The target is a response regulator from an uncultured Acetatifactor sp.

Target sequence: MYDFAKEIIRGNSMYNIGICDDGKNTCAAIEEMILQYAEKNKFRMDIQVWYAGEELCQYLEQGGHLDILFLDIELIKLTGIEVGDFIRNGMENRGMQIIYISGHSAYAQKLWC

Starting antibody Fv, with VH and VL each numbered sequentially: VH: EVQLQESGAELMKPGASVKISCKATGYTEGQYFIEWIKQRPGHSLEWIGEIDFKYLITYYNEKVKGKVTFTADASSNTAYMQLSSLTSEDSAVYYCARTQNQEDYWGQGTTLTVSS VL: DIELTQSPATLSVTPGDSVSLSCRASQSIGDKLHWYQQKSHESPRLLIKYTSTRASGIPSRFSGSGSGTDFTLSINSVETEDFGVYFCQQKSSLPLTFGGGTKLDIK

Backbone model:
Amino acid sequence: MYDFAKEIIRGNSMYNIGICDDGKNTCAAIEEMILQYAEKNKFRMDIQVWYAGEELCQYLEQGGHLDILFLDIELIKLTGIEVGDFIRNGMENRGMQIIYISGHSAYAQKLWC
Amino acid sequence: EVQLQESGAELMKPGASVKISCKATGYTEGQYFIEWIKQRPGHSLEWIGEIDFKYLITYYNEKVKGKVTFTADASSNTAYMQLSSLTSEDSAVYYCARTQNQEDYWGQGTTLTVSS
Amino acid sequence: DIELTQSPATLSVTPGDSVSLSCRASQSIGDKLHWYQQKSHESPRLLIKYTSTRASGIPSRFSGSGSGTDFTLSINSVETEDFGVYFCQQKSSLPLTFGGGTKLDIK
């Protein structure tokens, strides 16, 4: 089970959302849930999906921007923990909100400084 | 590569309605929005709103409430903007654009002239 | 609505000059400020995204800076192809809004 973080989001705010999970069905389910939440609450969310941690890191290295990232811990080659470490320490990005997704956990976790 | 092709220029009388199309070509998977932007001669760009192709979610600028309707046909990758009850203030170039996720695809613009 | 105020309205320069264009937001937008260039009878073209990141294919003479409410586009050594109108845009909240533009003219 997955619990969406309950942040205070101003109405009509626009956010860049990333989803990184190697399961296509999981990514689609998270995307649909985020968009329904956004429409119900009149938020605008730009959603981009990656199926591998390497691809996400490449996007970020090329100047890609995300406000919130839903990140699977159990990615195959470059793990979610390694991706998160790259974001925080390699790129020194403390502003991005990272919500880790686990097959063993129904809870999201925020990580920023 | 994504390309956006808009329908041709329109000359309309006050009170009429017009429907401008924006056909997207290029392969993309997932969710994306087509935005609509108005530019009157000598004026800045004005965001009208947007529609997504996957879930048909719409967002409108409050200033165009009741004037503009967005629709989309996913099978043809075509978005539509209908303007109703036209006045001379609707004379402008109308762009469709896809600028989600740092993309920068713009249509060529559709010139609408409303003259009495 | 978040208002963006650009200054100056017009800037006349000689190729080779370096210039700075200002954009001020009516409330904080973090770093969610983008710069576009529009030449006559053309669609806008993205120059700078998120305050300071150049878009793909944009020459290094273009740079952006600022945060919160005060943003600057800098063009180091203006070239003849750079003349046109420059707009800032915020993507912090709906409705998305553009500044009034700064026209860069040949002196």
């Amino acid at each position: 089970m997955y619990d969406f973080a309950k942040e205070i989001i101003r109405g009509n705010s626009m956010y860049n959302i990333g989803i990184c999970d190697d399961g296509k069905n999981t990514c689609a389910a998270i995307e649909e849930m985020i968009l329904q939440y956004a429409e119900k609450n009149k938020f605008r969310m730009d959603i981009q999906v990656w199926y591998a941690g390497e691809e996400l890191c490449q996007y970020l290295e090329q100047g890609g921007h995300l406000d919130i990232l839903f990140l699977d811990i159990e990615l195959i080659k470059l793990t979610g923990i390694e991706v998160g470490d790259f974001i925080r320490n390699g790129m020194e990005n403390r502003g991005m909100q990272i919500i880790y997704i686990s097959g063993h956990s129904a809870y999201a976790q925020k990580l920023w400084c | 590569e994504v390309q956006l092709q808009e329908s041709g220029a329109e000359l309309m009388k006050p009170g009429a309605s017009v429907k401008i199309s924006c056909k997207a070509t290029g392969y993309t998977e997932g969710q994306y929005f087509i935005e609509w932007i108005k530019q009157r001669p000598g004026h800045s760009l004005e965001w009208i709103g947007e529609i997504d192709f996957k879930y048909l979610i719409t967002y409108y600028n409050e200033k165009v409430k009741g004037k503009v309707t967005f629709t989309a046909d996913a099978s043809s990758n075509t978005a539509y903007m209908q303007l109703s009850s036209l006045t001379s203030e609707d004379s402008a170039v109308y762009y469709c654009a896809r600028t989600q996720n740092q993309e920068d695809y713009w249509g060529q613009g559709t010139t609408l002239t409303v003259s009495s | 609505d978040i208002e963006l105020t650009q200054s100056p309205a017009t800037l006349s320069v000689t190729p080779g000059d370096s210039v700075s264009l200002s954009c001020r937001a009516s409330q904080s937008i973090g770093d969610k400020l983008h710069w576009y260039q529009q030449k006559s009878h053309e669609s806008p073209r993205l120059l700078i995204k998120y305050t300071s990141t150049r878009a793909s294919g944009i020459p290094s003479r273009f740079s952006g800076s600022g945060s919160g409410t005060d943003f600057t586009l800098s063009i180091n050594s203006v070239e003849t192809e750079d003349f046109g109108v420059y707009f800032c845009q915020q993507k912090s909240s709906l409705p998305l809004t553009f500044g009034g533009g700064t026209k860069l003219d040949i002196k």

No experimental measurements were used, and all structures and binding effects are computational predictions.

## Candidate 1: VH Y59M

VH Y59, in CDR-H2, lay against target F43 and R44 and hydrogen-bonded to the F43 backbone. Introducing Y59M increased the predicted affinity, and this became the best design so far.

The methionine settled against target A38 and E39. VH E35 gained a salt bridge to target R44, and VH Y55 a hydrogen bond to target E31. A flexible side chain may have let these neighbors seat better.

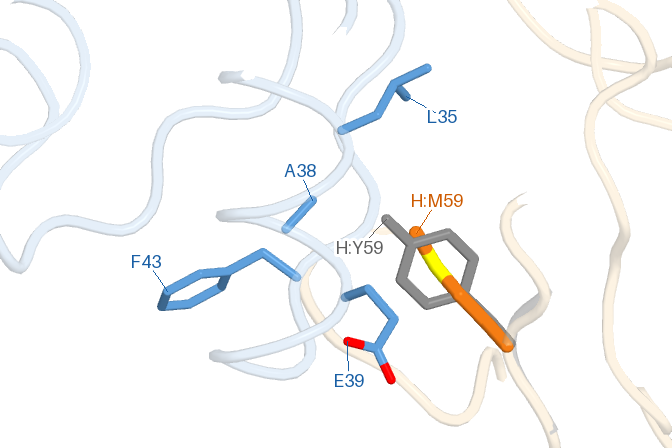
VH Y59M near target L35, A38, E39 and F43, with the old binder overlaid on the new pose (old side chain gray, new orange, target blue). Here and below, any dashes link polar atoms that lie close in one sampled model; some don't hold up in repeat predictions, and the text doesn't count them.

## Candidate 2: VH Y55S/I57V

In CDR-H2, Y55 covered target helix residues E31, E32 and L35 and hydrogen-bonded to E31 and the A28 backbone, while I57 touched target L35 and E39. Given Y55S/I57V, predicted binding dropped, and the pair was discarded.

The pose shifted, with the serine making no lasting contact and the valine only grazing E39. The shorter side chains probably could not span the gap to the helix.

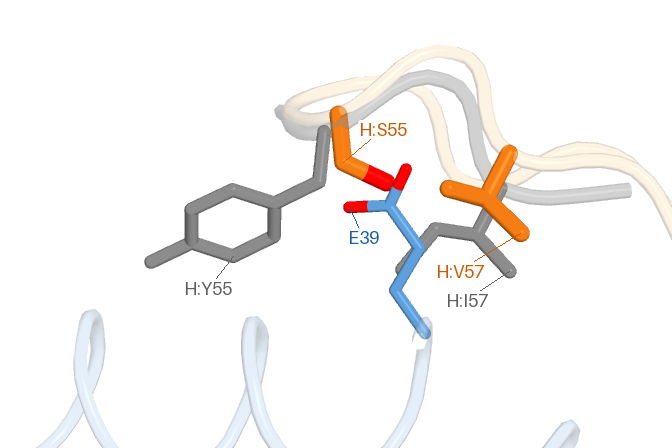
VH Y55S/I57V with target E39, the old binder overlaid on the new pose.

## Candidate 3: VH Y55I

Y55I replaced the same helix-contacting tyrosine on its own. The computed effect on binding was strongly unfavorable, so Y55 stayed.

No reliable pose emerged. Isoleucine, like serine, lacks the ring and distant hydroxyl that apparently let tyrosine both cover target L35 and reach E31.

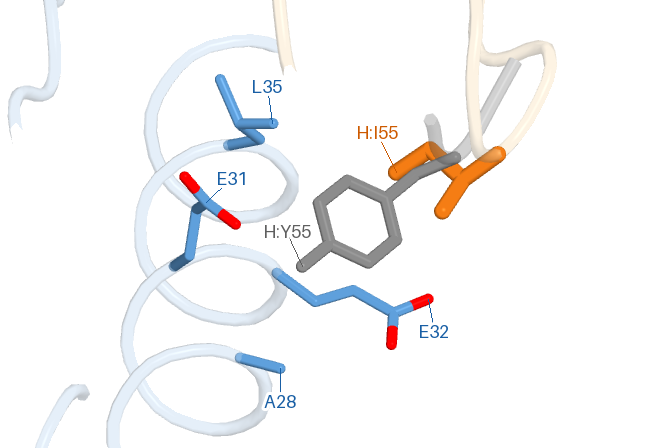
VH Y55I overlaid on the earlier design's pose, with target A28, E31, E32 and L35.

## Candidate 4: VH F33E with VL L96A

VH F33, in CDR-H1, touched target L35 and R44, and VL L96, in CDR-L3, also touched R44. Modelled binding was greatly diminished by these mutations, and neither was kept.

The complex could not be placed with confidence. Glutamate could in principle pair with arginine, but stripping nonpolar surface from around R44 may have cost more.

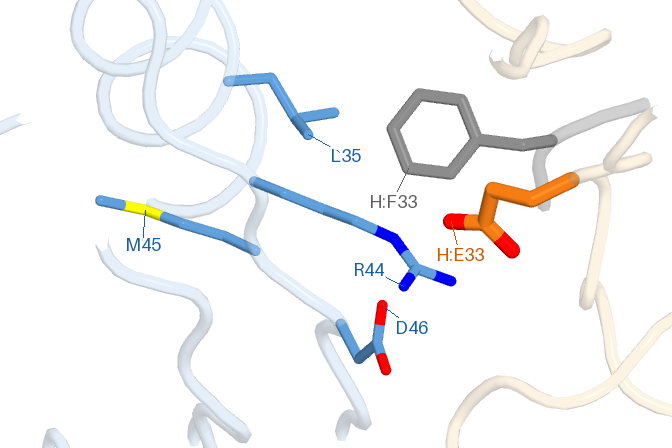
VH F33E with target L35, R44, M45 and D46.

## Candidate 5: VH F53M/I57H

In CDR-H2, F53 had no consistent target contact, while I57 rested on target L35 and E39. The F53M/I57H variant was predicted to bind better and became the best design so far.

M53 also stayed clear of the target, and H57 lay against E39. A polar ring plausibly suits that glutamate better than isoleucine does, though an indirect effect of M53 could not be excluded.

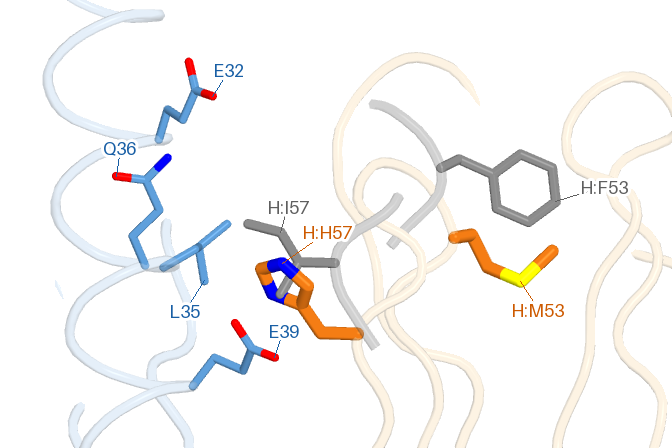
VH F53M/I57H with target E32, L35, Q36 and E39.

## Candidate 6: VH Q100N/N101D

In CDR-H3, Q100 touched target D46, while N101 touched target D46 and Q48 and hydrogen-bonded to the I47 backbone. With Q100N/N101D installed, the Fv was a superior binder in the prediction and became the best design so far.

N100 only brushed target R44 and D46. D101 moved against target G64 and H65, hydrogen-bonding to target Y59 and the H65 backbone. VH Q31 gained hydrogen bonds to the target backbone at M45 and I47. The rearrangement seemed to pair polar groups better, although neither mutation was tested alone.

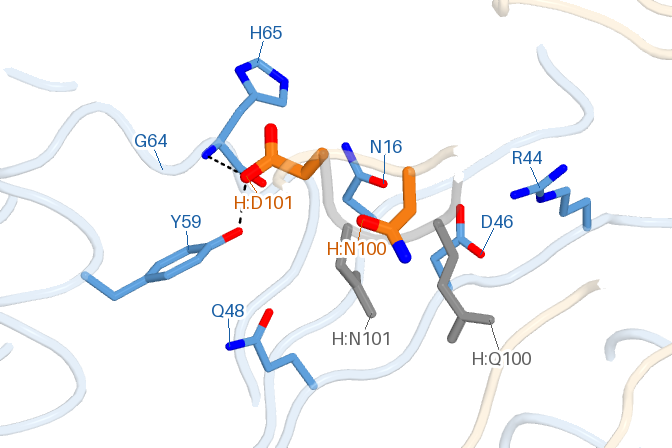
VH Q100N/N101D with target N16, R44, D46, Q48, Y59, G64 and H65.

## Candidate 7: VH Q102L

VH Q102, in CDR-H3, rested against target Y59. Introducing Q102L decreased the expected affinity, and glutamine was retained.

Leucine touched target G63 and G64 as well as Y59, but VH T99 lost its backbone hydrogen bond to target R44, and VH M59 left that arginine. Extra contact at the edge apparently did not repay a looser hold on the center.

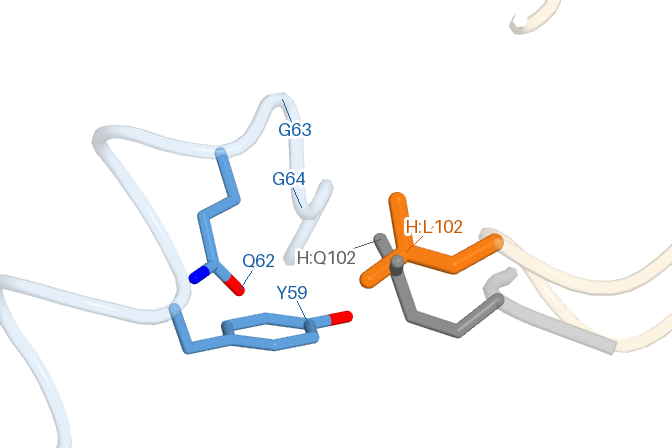
VH Q102L with target Y59, Q62, G63 and G64.

## Candidate 8: VH E50F/T99N

E50, in CDR-H2, formed a salt bridge with target R44, and T99, in CDR-H3, hydrogen-bonded to it through the backbone. Computed binding fell steeply with E50F/T99N, which was set aside.

F50 still touched R44 but offered no countercharge, and N99 made no persistent contact. Losing these polar partners for the arginine was the likely cost.

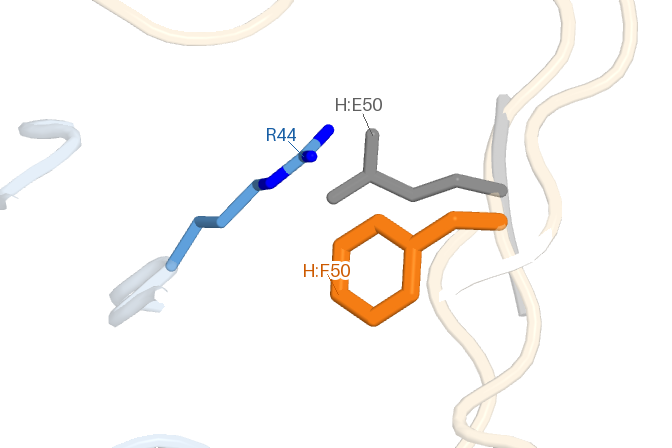
VH E50F with target R44.

## Candidate 9: VH N100D

VH N100 made only glancing contact with target R44 and D46. When N100D was evaluated, the prediction was strongly unfavorable, and asparagine stayed.

The variant had no dependable pose. Because the side chain's size hardly changed, charge was the probable cause: the new carboxylate would lie near target D46 and next to VH D101.

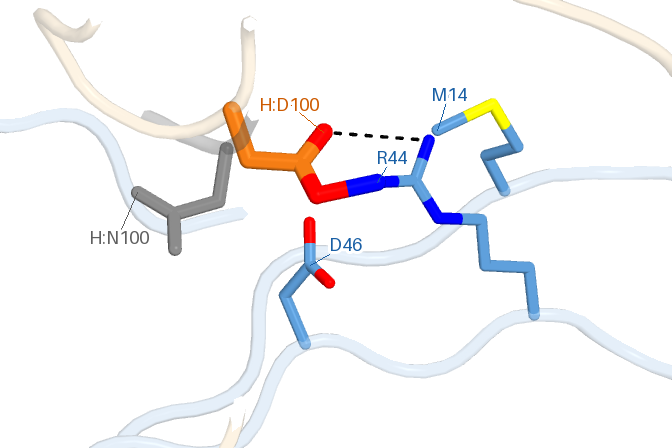
VH N100D with target M14, R44 and D46.

## Candidate 10: VH T99Y with VL L96W

VH T99 supplied a backbone hydrogen bond to target R44, and VL L96 lay against target M14. Predicted binding was diminished by the two aromatic replacements, and they were dropped.

Y99 reached M14, and W96 spread across target S13, M14 and R44. However, the backbone bond disappeared, as did the hydrogen bond from VH Y55 to target E31. The rings may have crowded the center and displaced other contacts.

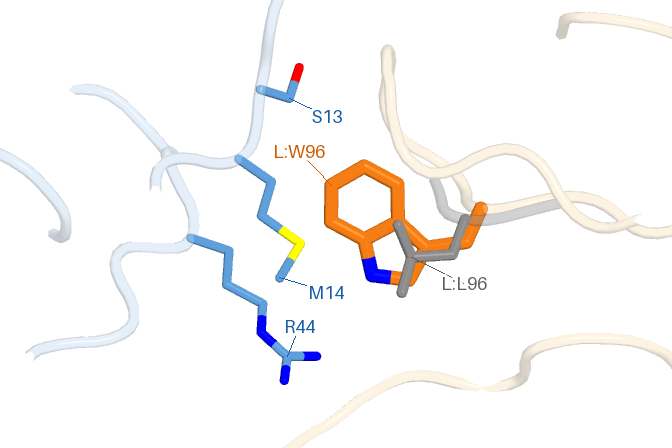
VL L96W with target S13, M14 and R44.

## Candidate 11: VH H57L with VL S92N

VH H57 touched target L35 and E39 and by now hydrogen-bonded to E39. VL S92, in CDR-L3, hydrogen-bonded to target N12 and paired backbones with target S13 and M14. The double variant was predicted to bind far worse and was not kept.

L57 preserved the packing but could not hydrogen-bond to E39. N92 gained a bond to the target G11 backbone and lost the pairing with M14. Either loss could have mattered.

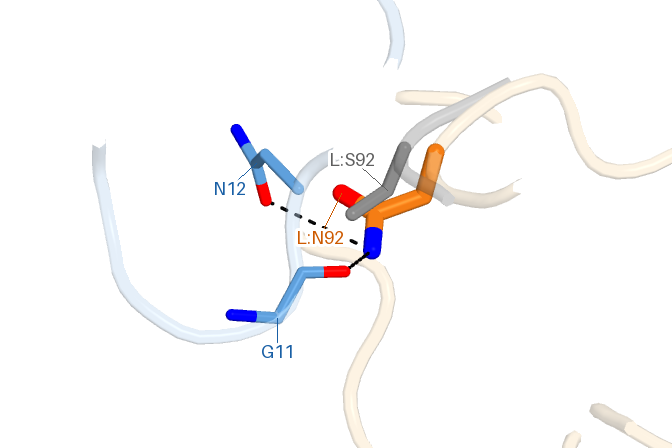
VL S92N with target G11 and N12.

## Candidate 12: VH Q31N/M59I

Q31, in CDR-H1, touched target L35 and I47 and hydrogen-bonded to the M45 and I47 backbone. VH M59 now lay on target F43 and R44. With Q31N/M59I installed, the Fv was modelled as a much inferior binder and went no further.

No credible pose was found. Asparagine may have been too short to reach the target strand, or branched isoleucine too rigid to replace methionine.

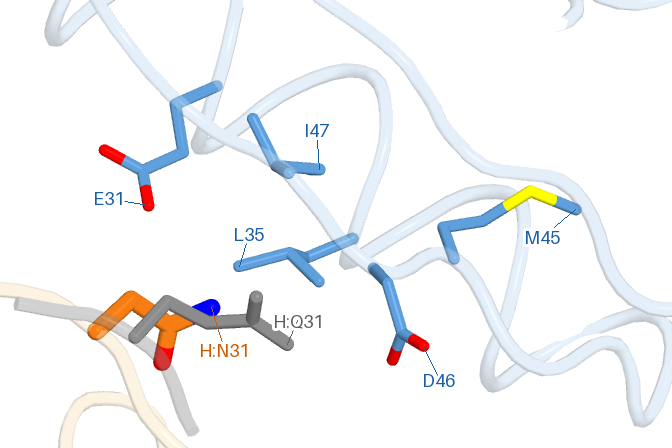
VH Q31N with target E31, L35, M45, D46 and I47.

## Candidate 13: VH H57L/M59Y

This pair replaced H57, the hydrogen-bond partner of target E39, and put the original tyrosine in place of M59, beside target F43 and R44. Introducing H57L/M59Y sharply decreased the predicted affinity, so both were discarded.

L57 touched only E39. Y59 regained its bond to the F43 backbone, but R44 lost its salt bridge with VH E35 and its hydrogen bond with VH T99. Together with candidate 1, this suggested that tyrosine here hindered the E35 salt bridge, though H57L may also have contributed.

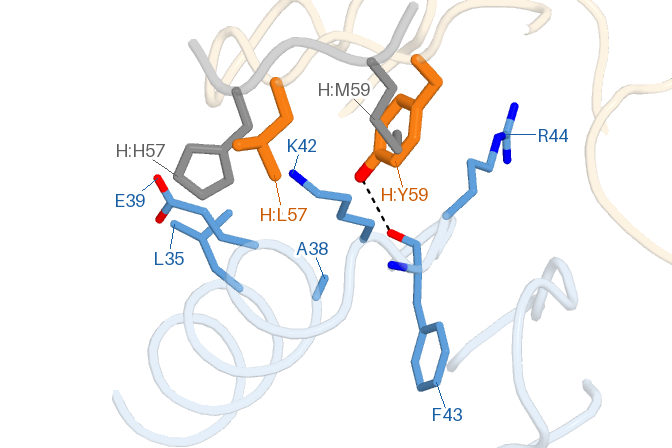
VH H57L/M59Y with target L35, A38, E39, K42, F43 and R44.

## Candidate 14: VL K91L

VL K91, in CDR-L3, lay against target M14, with its positive charge close to that of target R44. Given K91L, predicted binding dropped a long way, and lysine was retained.

Leucine kept the M14 contact and removed the like-charge pairing, so the local contacts did not explain the result. Farther away, hydrogen bonds from VH Q31 to target M45 and from VH Y55 to target E31 were lost, perhaps reflecting a structural role for the lysine.

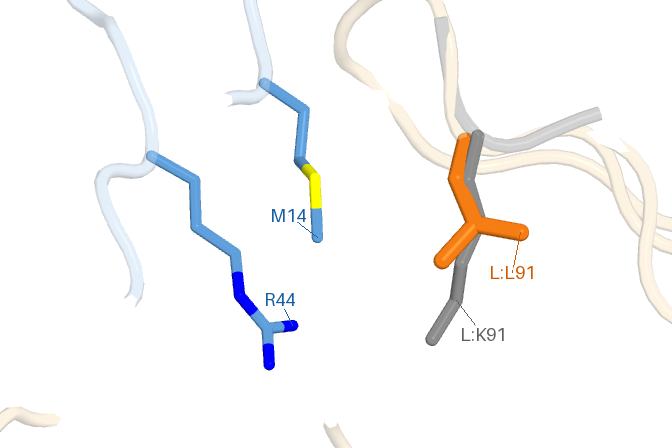
VL K91L with target M14 and R44.

## Candidate 15: VH E50N with VL S92R

VH E50 paired with the charge of target R44, while VL S92 held the target's N12 to M14 segment. The computed verdict on these mutations was strongly unfavorable, and neither was carried forward.

The pose was too uncertain to interpret. As in candidate 8, removing the E50 charge was a plausible cause, but arginine may also have been too bulky for a site of close backbone pairing.

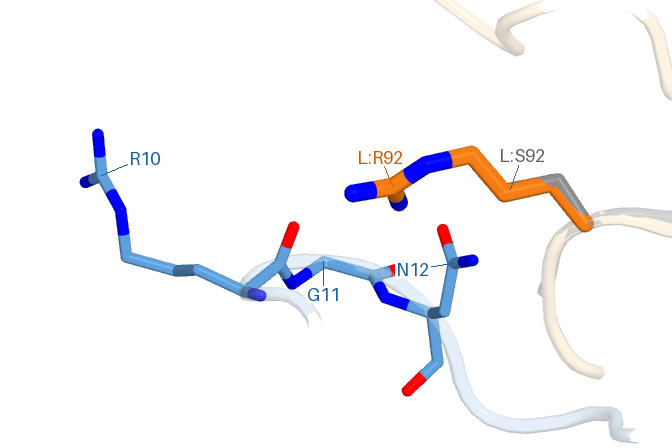
VL S92R overlaid on the earlier design's pose, with target R10, G11 and N12.

## Candidate 16: VH Q31W/H57Y

VH Q31 hydrogen-bonded to the target backbone at M45 and I47, and VH H57 to target E39. Expected binding was greatly diminished by Q31W/H57Y, and the pair was not adopted.

W31 covered target E31, L35, D46 and I47, and Y57 covered target L35, Q36 and E39, but neither kept the hydrogen bonds. Broader packing seemed a poor substitute for them.

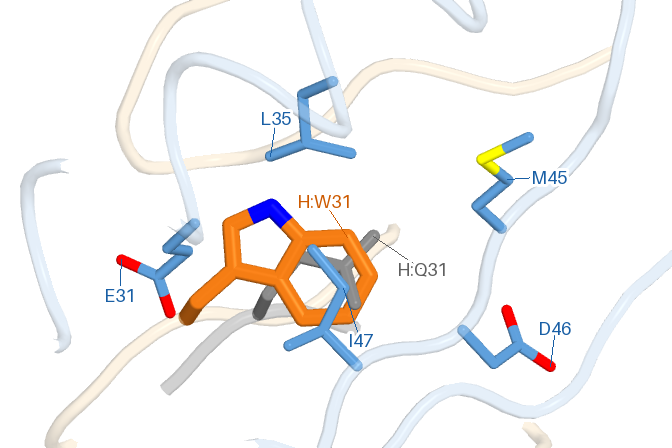
VH Q31W with target E31, L35, M45, D46 and I47.

## The resulting design

Candidate 6 was the best overall. It carried VH F53M/I57H/Y59M/Q100N/N101D with VL unchanged, had a confidently modelled interface, and was predicted to bind far better than the starting Fv.

Final sequence: VH: EVQLQESGAELMKPGASVKISCKATGYTEGQYFIEWIKQRPGHSLEWIGEIDMKYLHTMYNEKVKGKVTFTADASSNTAYMQLSSLTSEDSAVYYCARTNDQEDYWGQGTTLTVSS VL: DIELTQSPATLSVTPGDSVSLSCRASQSIGDKLHWYQQKSHESPRLLIKYTSTRASGIPSRFSGSGSGTDFTLSINSVETEDFGVYFCQQKSSLPLTFGGGTKLDIK

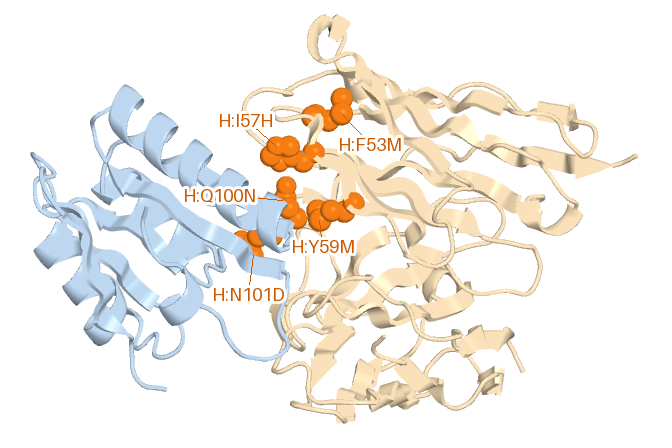
The whole final complex, with the target pale blue, the binder pale orange and the side chains that differ from the start as orange spheres.

## What the predictions favor

At the center, the predictions favor surrounding target R44 with acids at VH E35 and E50, the backbone of VH T99, and nonpolar packing from VH F33, VH M59 and VL L94. Along the target helix, they favor side chains that can both pack and hydrogen-bond, namely VH Y55 at E31 and VH H57 at E39, with VH K54 adding a salt bridge to E31.

VH 31 appears to need an amide long enough to reach the target backbone at M45 and I47. In CDR-H3, the preferred pattern is a neutral residue at 100, aspartate at 101 facing target Y59 and H65, and glutamine at 102. In VL, it is a small S92 pairing with target N12 to M14, K91 and L96 against M14, Y50 bonding to target N16, and K32 opposite target D67.

The predictions argue against an acid at VH 100, a smaller residue at VH 55, leucine at VH 102 or VL 91, and trading hydrogen bonds or salt bridges for aromatic bulk. The preferences at VH 31, 33, 50, 57, 99 and 101 and VL 92 and 96 rest on paired mutations and are less certain, while those at unmutated positions rest on modelled contacts alone.